Sequence changes in a four-helix minibinder against an IclR helix-turn-helix domain

The target is the IclR helix-turn-helix domain-containing protein from Sporanaerobacter acetigenes, and the sequence used may be one domain of it.

Target sequence: MLTDDIIIVKNTTAIGVAKMRQKEPSLLSQGGREMKKITSLKKGIMILKRLSEKPYEMSAIELSNDLGINRSTVHRILNHLIEENLIEQNIENKKYRLGYITHKIGKGYVESREYLEID

Starting minibinder sequence: PVLDPNLMKQLMATIKSGDPKKLEQFLEQAAKDFEAAGASPEYINNFIKFTQRQLDEAKRKGLPNTKEMIRIAGRIGDEMRLLMIKIIDN

Predicted structure:
């Protein structure tokens, strides 16, 4: 079974290979998987956070240079975030910006605190 | 529910072709997505009117070039996203 942390291992497309090689019992494989999983999630979070600051729109190249993330990795992460409407692409200039689901996330944060304070 | 990620492609195809059938298909899919997200009929009707107004104004000025088609699609795309925000807030 493949996980997202395996998919982001070194940008390789050989997704299933590690399972057939007894990858699961290896301590070295475990350490590598943990490191890569944390890095991929953190990169997605970095992209979302960066787009929440001026100028609010950035190209993939600008994100790559600003955050120090490989361009192919940025494109892959952007595609995942677009699928979830966490990011959208401005069709006029091809730059990326926050998607409307970030508003829903923010509403959840605000309402949970306001509700508790009112009570 | 979320907006179909292919709606913008459908919108561009509609604007490029000027085909009333493609416009109907686009509006039907968008309306279905809005309804699934909880939009009232009023919100859906307002979106339909907005979209038709944008396309009618473009038609009055002649056939839009590629740059104008992208601008029109952007306005309609922005309206769809603003409607989703209104639905989320209500």

Every structure and every outcome described here is a model's prediction; none is an experimental measurement.

The first candidate makes one change to the starting design, which serves as the first incumbent: Asp89→Gly, near the end of the binder's helix 4. Predicted affinity for the Asp89→Gly variant goes down, and the incumbent stays. In the incumbent, the Asp89 side chain hydrogen-bonds to the target's His103 and rests against it, while the Asp89 backbone hydrogen-bonds to the target's Lys107. Glycine has no side chain with which to keep the contact to His103, which probably accounts for at least part of the loss. The model gives no clear placement for the new residue, so its actual contacts remain unknown.

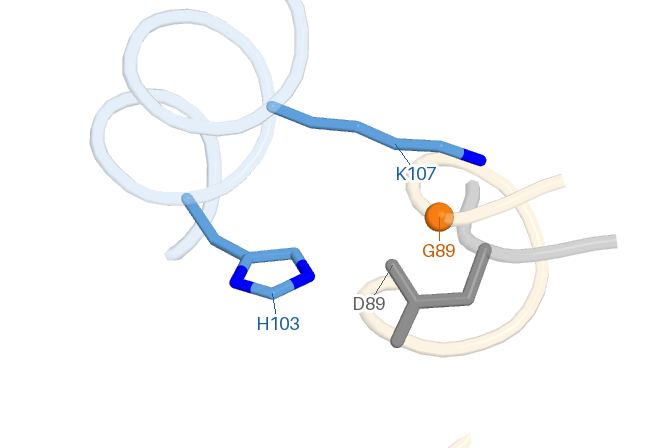
Asp89→Gly laid onto the earlier design's pose, with the old side chain in gray, the new residue in orange, and His103 and Lys107 of the target in blue. Only one of the repeated predictions is pictured each time, with dashes for its possible hydrogen bonds; a bond that most other predictions lack is treated as absent in the text.

The next candidate combines three changes in helix 4: Ile70→Phe, Arg71→Gln and Asp89→Asn. In this triple variant, the predicted bond with the target is weaker than in the incumbent, so none of the changes is kept. Before the change, Ile70 packs against the target's Ile91 and Glu92, Arg71 only grazes Glu92, and Asp89 holds His103 and Lys107 as described above. Asparagine is close to aspartate in size but lacks its negative charge, which may matter beside the positively charged Lys107. Because the three changes arrive together and none of the new residues is placed with confidence, the loss cannot be assigned to any one of them.

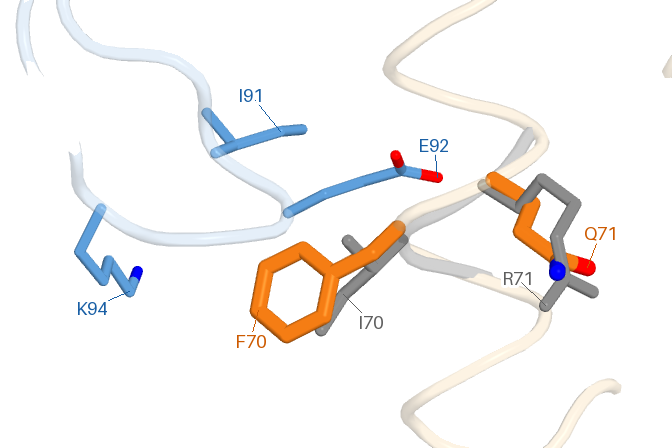
Ile70→Phe and Arg71→Gln laid onto the earlier design's pose, with Ile91, Glu92 and Lys94 of the target.

Another candidate returns to position 89 alone, with Asp89→Leu. If Asp89→Leu is made, binding to the target is predicted to be poorer, and the incumbent is retained. Leucine fills space, but its hydrocarbon side chain can neither hydrogen-bond to the target's His103 nor carry a negative charge. That loss of polarity is the likely reason for the decline, although the model does not settle on a position for the leucine.

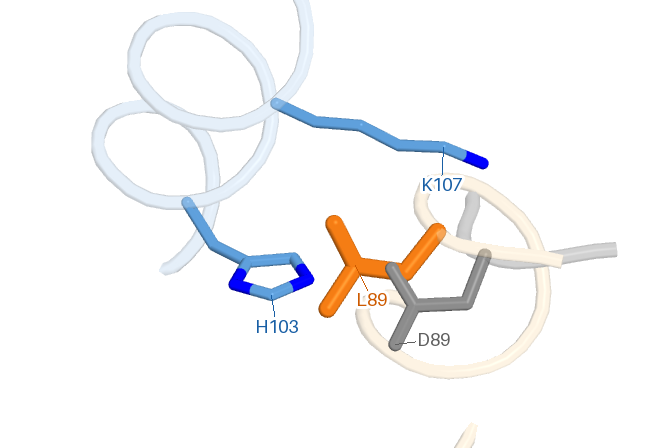
Asp89→Leu laid onto the earlier design's pose, with His103 and Lys107 of the target.

At the other end of the chain, a candidate carries Val2→Leu in the loop that precedes helix 1. Predicted affinity for the Val2→Leu variant stays about the same, and the change is not carried forward. Val2 lies at the edge of the interface, lightly touching the target's Asn85, Tyr100 and Ile101. The longer leucine packs properly against Tyr100 and Ile101, but the binder's Ile88 gives up its own packing on Tyr100. The gain and the loss may roughly cancel.

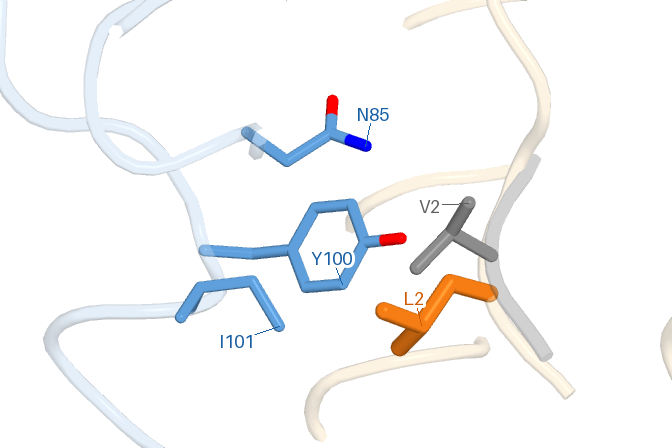
Val2→Leu, with Asn85, Tyr100 and Ile101 of the target.

Position 89 changes again in the next candidate, this time as Asp89→Trp. In the Asp89→Trp variant, the predicted bond with the target is weaker than in the incumbent, and aspartate remains. Tryptophan brings a large aromatic surface in place of a compact acid. Its bulk and its lack of negative charge both plausibly count against it next to His103 and Lys107 of the target. No dependable placement emerges for the new ring, so a clash cannot be claimed.

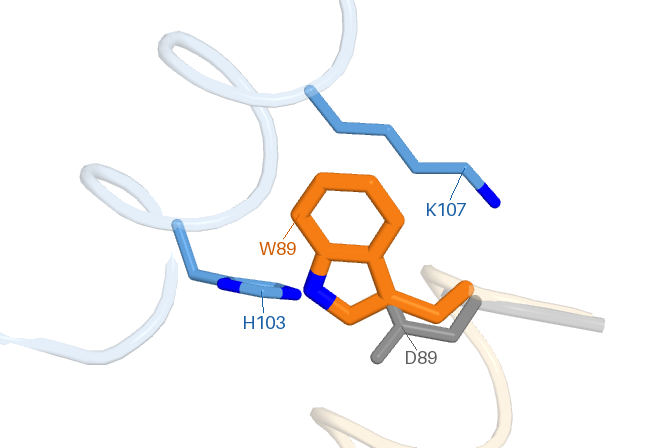
Asp89→Trp laid onto the earlier design's pose, with His103 and Lys107 of the target.

One residue earlier in helix 4, a candidate makes the change Ile88→Tyr. If Ile88→Tyr is made, binding to the target is predicted to be poorer, so isoleucine stays. Ile88 packs against Tyr100, His103 and Lys104 of the target, and its backbone hydrogen-bonds to Lys107. Tyrosine is larger and adds a polar hydroxyl group, and it may not fit the space that isoleucine fills. The model leaves its position uncertain.

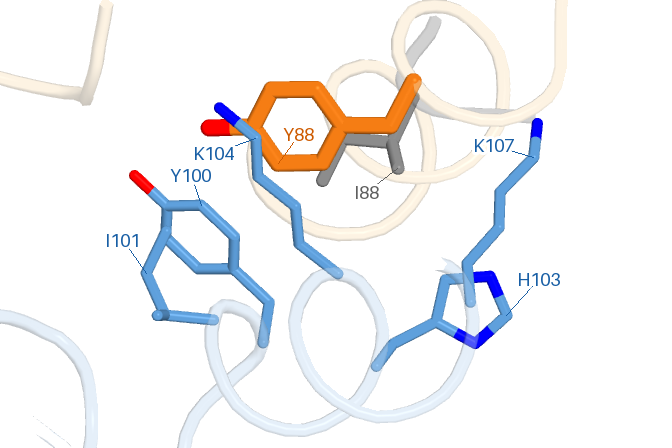
Ile88→Tyr, with Tyr100, His103, Lys104 and Lys107 of the target.

A candidate in helix 3 shortens a polar side chain through Gln52→Asn. Predicted affinity for the Gln52→Asn variant goes up, and it becomes the incumbent. Neither the glutamine nor the asparagine makes a steady contact with the target, so the contacts at this position do not explain the improvement. The differences appear elsewhere: the backbone of Val2 now hydrogen-bonds to the target's Asn85 and Tyr100, while Leu3 loses its backbone hydrogen bond to Tyr100 and Ile88 loses its packing there. Whether these shifts cause the gain is unclear.

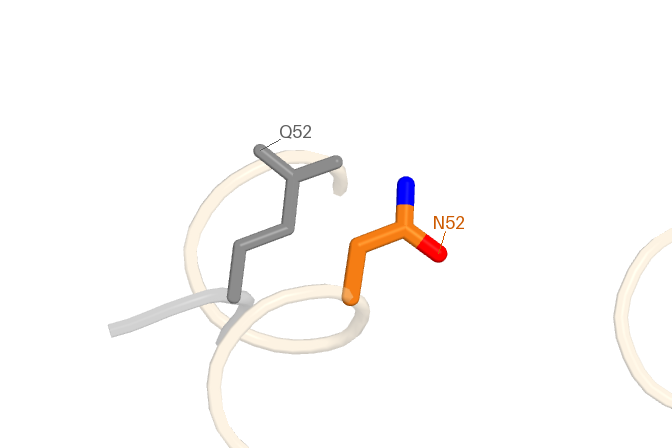
Gln52→Asn, with no target residue close enough to be drawn.

With Asn52 in place, a candidate changes the first residue of the binder, Pro1→Leu. In the Pro1→Leu variant, the predicted bond with the target is weaker than in the incumbent, and proline is kept. Pro1 makes only light contact with the target's Asn85 and Tyr100, so little direct packing is at stake. Leucine is more flexible than proline, which may leave the start of the loop less ordered. The new residue has no reliable placement, and the contacts do not settle the matter.

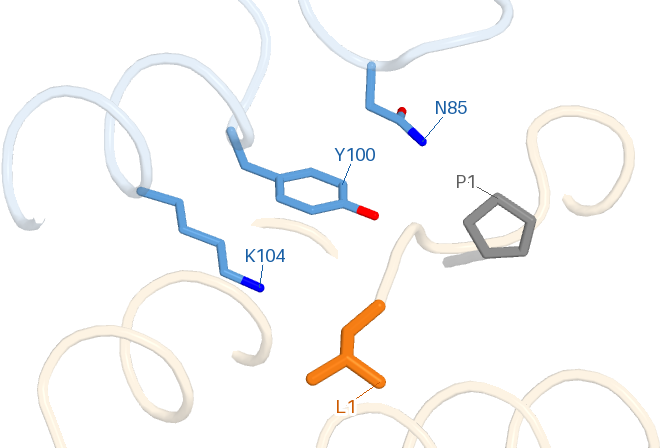
Pro1→Leu laid onto the earlier design's pose, with Asn85, Tyr100 and Lys104 of the target.

Three changes come together in another candidate: Leu3→Phe and Asp4→Ser in the first loop, and Gly74→Leu in helix 4. If all three are made, binding to the target is predicted to be poorer, and the incumbent is unchanged. Leu3 packs against the target's Tyr100, whereas Asp4 and Gly74 lightly touch Asn85 and Ile91 respectively. Two of the changes add bulk, which may be hard to accommodate. No new side chain is confidently placed, and the set does not show which change does the harm.

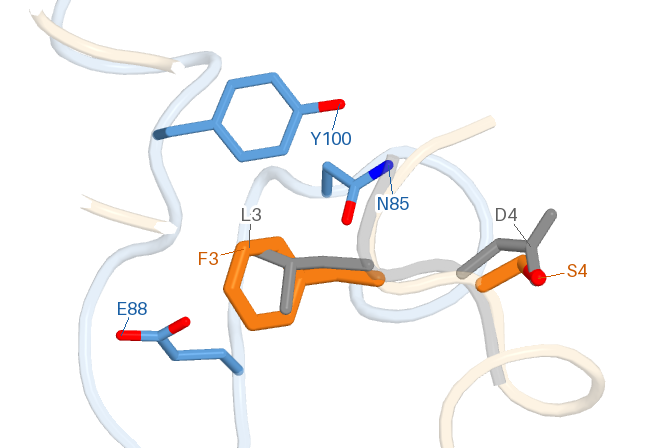
Leu3→Phe and Asp4→Ser, with Asn85, Glu88 and Tyr100 of the target.

The end of helix 4 is altered more broadly in a candidate with Ile85→Ala, Ile88→Thr and Asp89→Asn. Predicted affinity for this triple variant goes down by a large margin, and all three original residues stay. In the incumbent, Ile85 packs against the target's His103, Ile88 packs against His103 and Lys104 with a backbone hydrogen bond to Lys107, and Asp89 hydrogen-bonds to His103. Together the changes remove greasy surface and a negative charge from one patch, a likely source of the large loss. Their separate shares cannot be told apart, and the model does not place the new residues clearly.

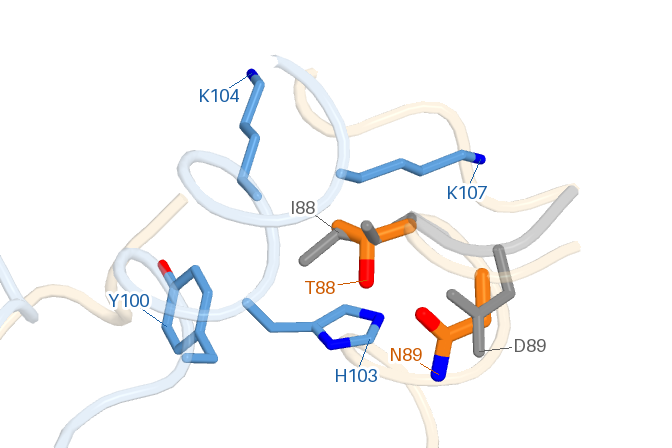
Ile88→Thr and Asp89→Asn laid onto the earlier design's pose, with Tyr100, His103, Lys104 and Lys107 of the target.

A further candidate reverses the charge at position 89 with Asp89→Lys. In the Asp89→Lys variant, the predicted bond with the target is far weaker than in the incumbent, and aspartate is again retained. The acid that hydrogen-bonds to the target's His103 is replaced by a positive side chain in a region that already contains Lys104 and Lys107. Repulsion between like charges is a reasonable explanation, although the new lysine's position is not resolved.

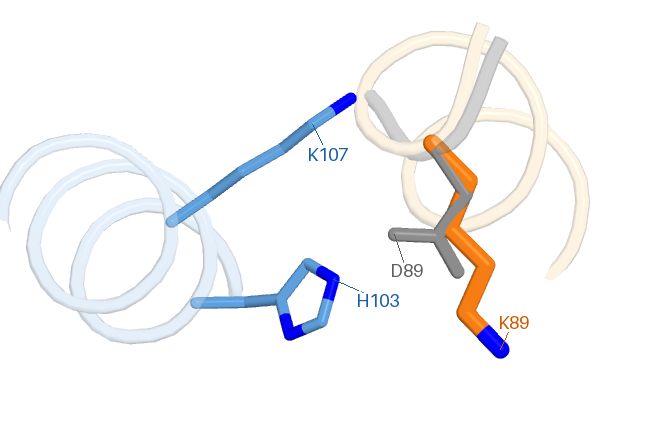
Asp89→Lys laid onto the earlier design's pose, with His103 and Lys107 of the target.

Farther back along helix 4, a candidate introduces a small polar side chain with Gly74→Ser. If Gly74→Ser is made, binding to the target is predicted to be better, and this variant becomes the incumbent. Gly74 only brushes the target's Ile91. Ser74 packs against Ile91 and Glu92, and its side chain hydrogen-bonds to Glu92. This new polar contact probably helps, and it appears to outweigh the packing that the binder's Pro5 loses on Ile82.

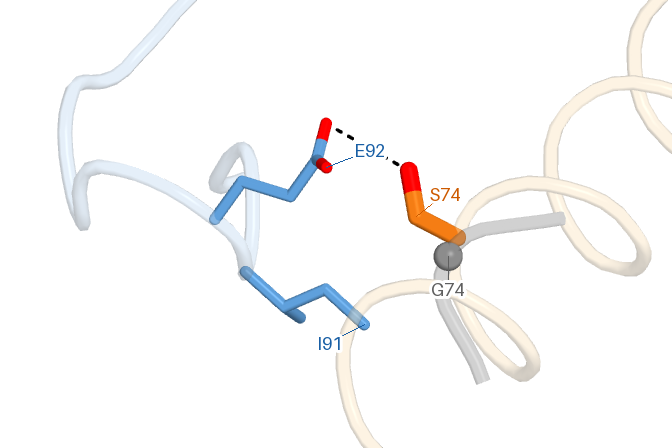
Gly74→Ser, with Ile91 and Glu92 of the target.

The following candidate adds three changes to that design: Val2→Glu in the first loop, Ala39→Lys in the loop before helix 3, and Lys59→Val in helix 3. Predicted affinity for this triple variant goes up by a large margin, and all three changes are carried forward. None of the new residues steadily touches the target, and Val2 loses its backbone hydrogen bond to Tyr100. Instead, the whole binder shifts. Pro41 and Asn45 now pack against the target's Tyr100, and Asn45 also hydrogen-bonds to Asn85. In exchange, Leu3 leaves Tyr100, Ser74 no longer packs on Ile91, and Asp89 loses its packing, though not its hydrogen bond, on His103. The improvement may come from this new placement, but no single change can be credited.

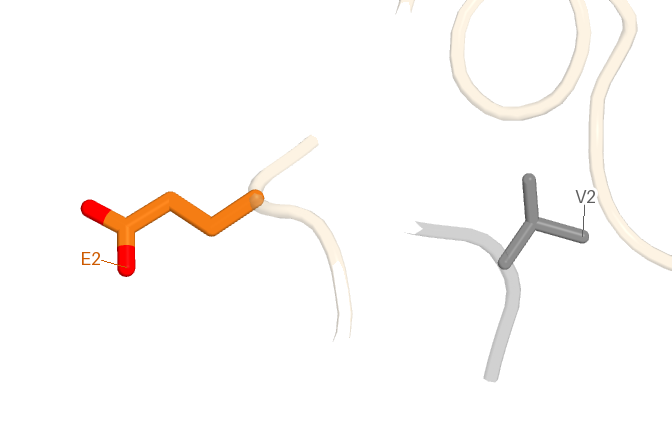
Val2→Glu, with the old binder laid onto the new pose and no target residue close enough to be drawn.

In the shifted pose, position 52 is examined once more, with Asn52→Asp. In the Asn52→Asp variant, the predicted bond with the target is about as strong as in the incumbent, and asparagine stays. Asn52 now packs against the target's Ile91, and aspartate does the same. The two side chains are nearly equal in size, which fits the small effect; the added negative charge brings no evident benefit.

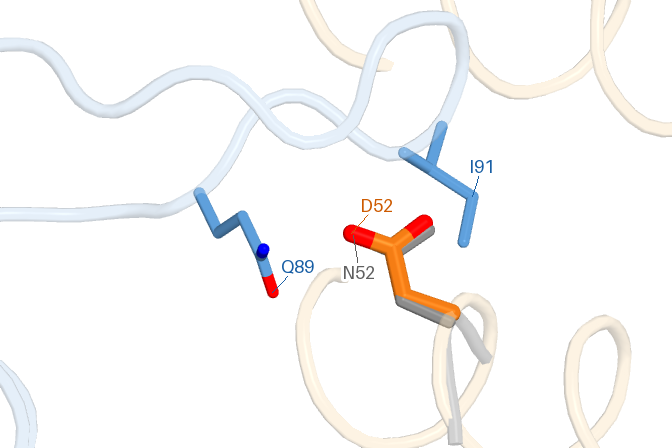
Asn52→Asp, with Gln89 and Ile91 of the target.

A candidate at the start of helix 1 makes the change Asn6→Glu. If Asn6→Glu is made, binding to the target is predicted to be comparable, and the incumbent is not replaced. Neither residue makes a steady contact with the target. A change away from the interface can easily have little effect, and that seems to be the case here.

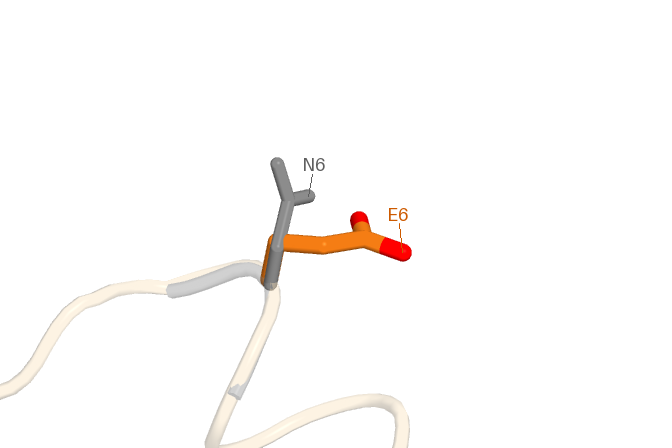
Asn6→Glu, with no target residue close enough to be drawn.

Another candidate changes three positions along helix 4: Asp78→Pro, Arg81→Ser and Ile88→Gly. Predicted affinity for this triple variant goes down by a large margin, and the incumbent stands. Asp78 forms a salt bridge with the target's Arg97, and Arg81 forms one with Glu88; both are lost. Gly88 keeps the backbone hydrogen bond to Lys107 but not the packing of Ile88 against His103, Lys104 and Lys107. A new salt bridge between the binder's Glu42 and Lys104 does not make up the difference. Losing two charge pairs and a greasy side chain together likely explains much of the decline, though the share of each is unknown.

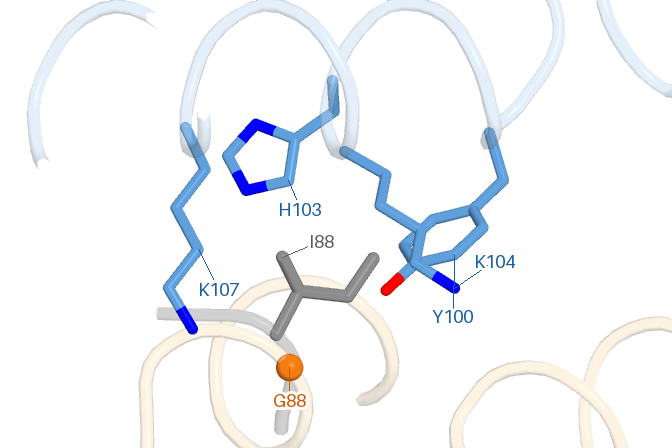
Ile88→Gly, with Tyr100, His103, Lys104 and Lys107 of the target.

The best design overall is the one that combines Gln52→Asn, Gly74→Ser, Val2→Glu, Ala39→Lys and Lys59→Val, and it is predicted to bind far better than the starting design.

Final minibinder sequence: PELDPNLMKQLMATIKSGDPKKLEQFLEQAAKDFEAAGKSPEYINNFIKFTNRQLDEAVRKGLPNTKEMIRIASRIGDEMRLLMIKIIDN

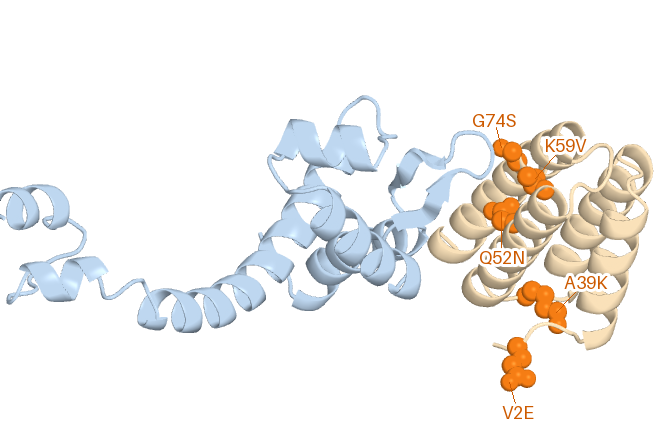
The whole final complex, with the target in pale blue, the binder in pale orange, and the side chains that differ from the start shown as orange spheres.

The predictions favor a binder that reads this target with helices 3 and 4. Near the end of helix 4, position 89 wants aspartate: glycine, leucine, tryptophan and lysine are each predicted to be worse on their own, and asparagine appears only in losing combinations. Position 88 favors isoleucine against His103, Lys104 and Lys107; tyrosine fails alone, while threonine and glycine fail in company. Ile85 and Ile70 also supply greasy contacts, but their replacements are tested only in groups. In the middle of the helix, Asp78 and Arg81 pair with Arg97 and Glu88, so opposite charges are worth keeping there, with the same caution about combined changes. Position 74 suits a small polar serine facing Glu92.

On helix 3, Pro41 and Asn45 meet Tyr100, Lys49 hydrogen-bonds to Asn85 and the backbone of Ile82, and Asp56 pairs with Lys94. These contacts belong to the best predicted pose but are not tested by direct changes. Position 52 accepts asparagine or aspartate about equally. What to avoid, above all, is positive charge at position 89 beside the target's lysines, and the removal of several helix 4 contacts at once.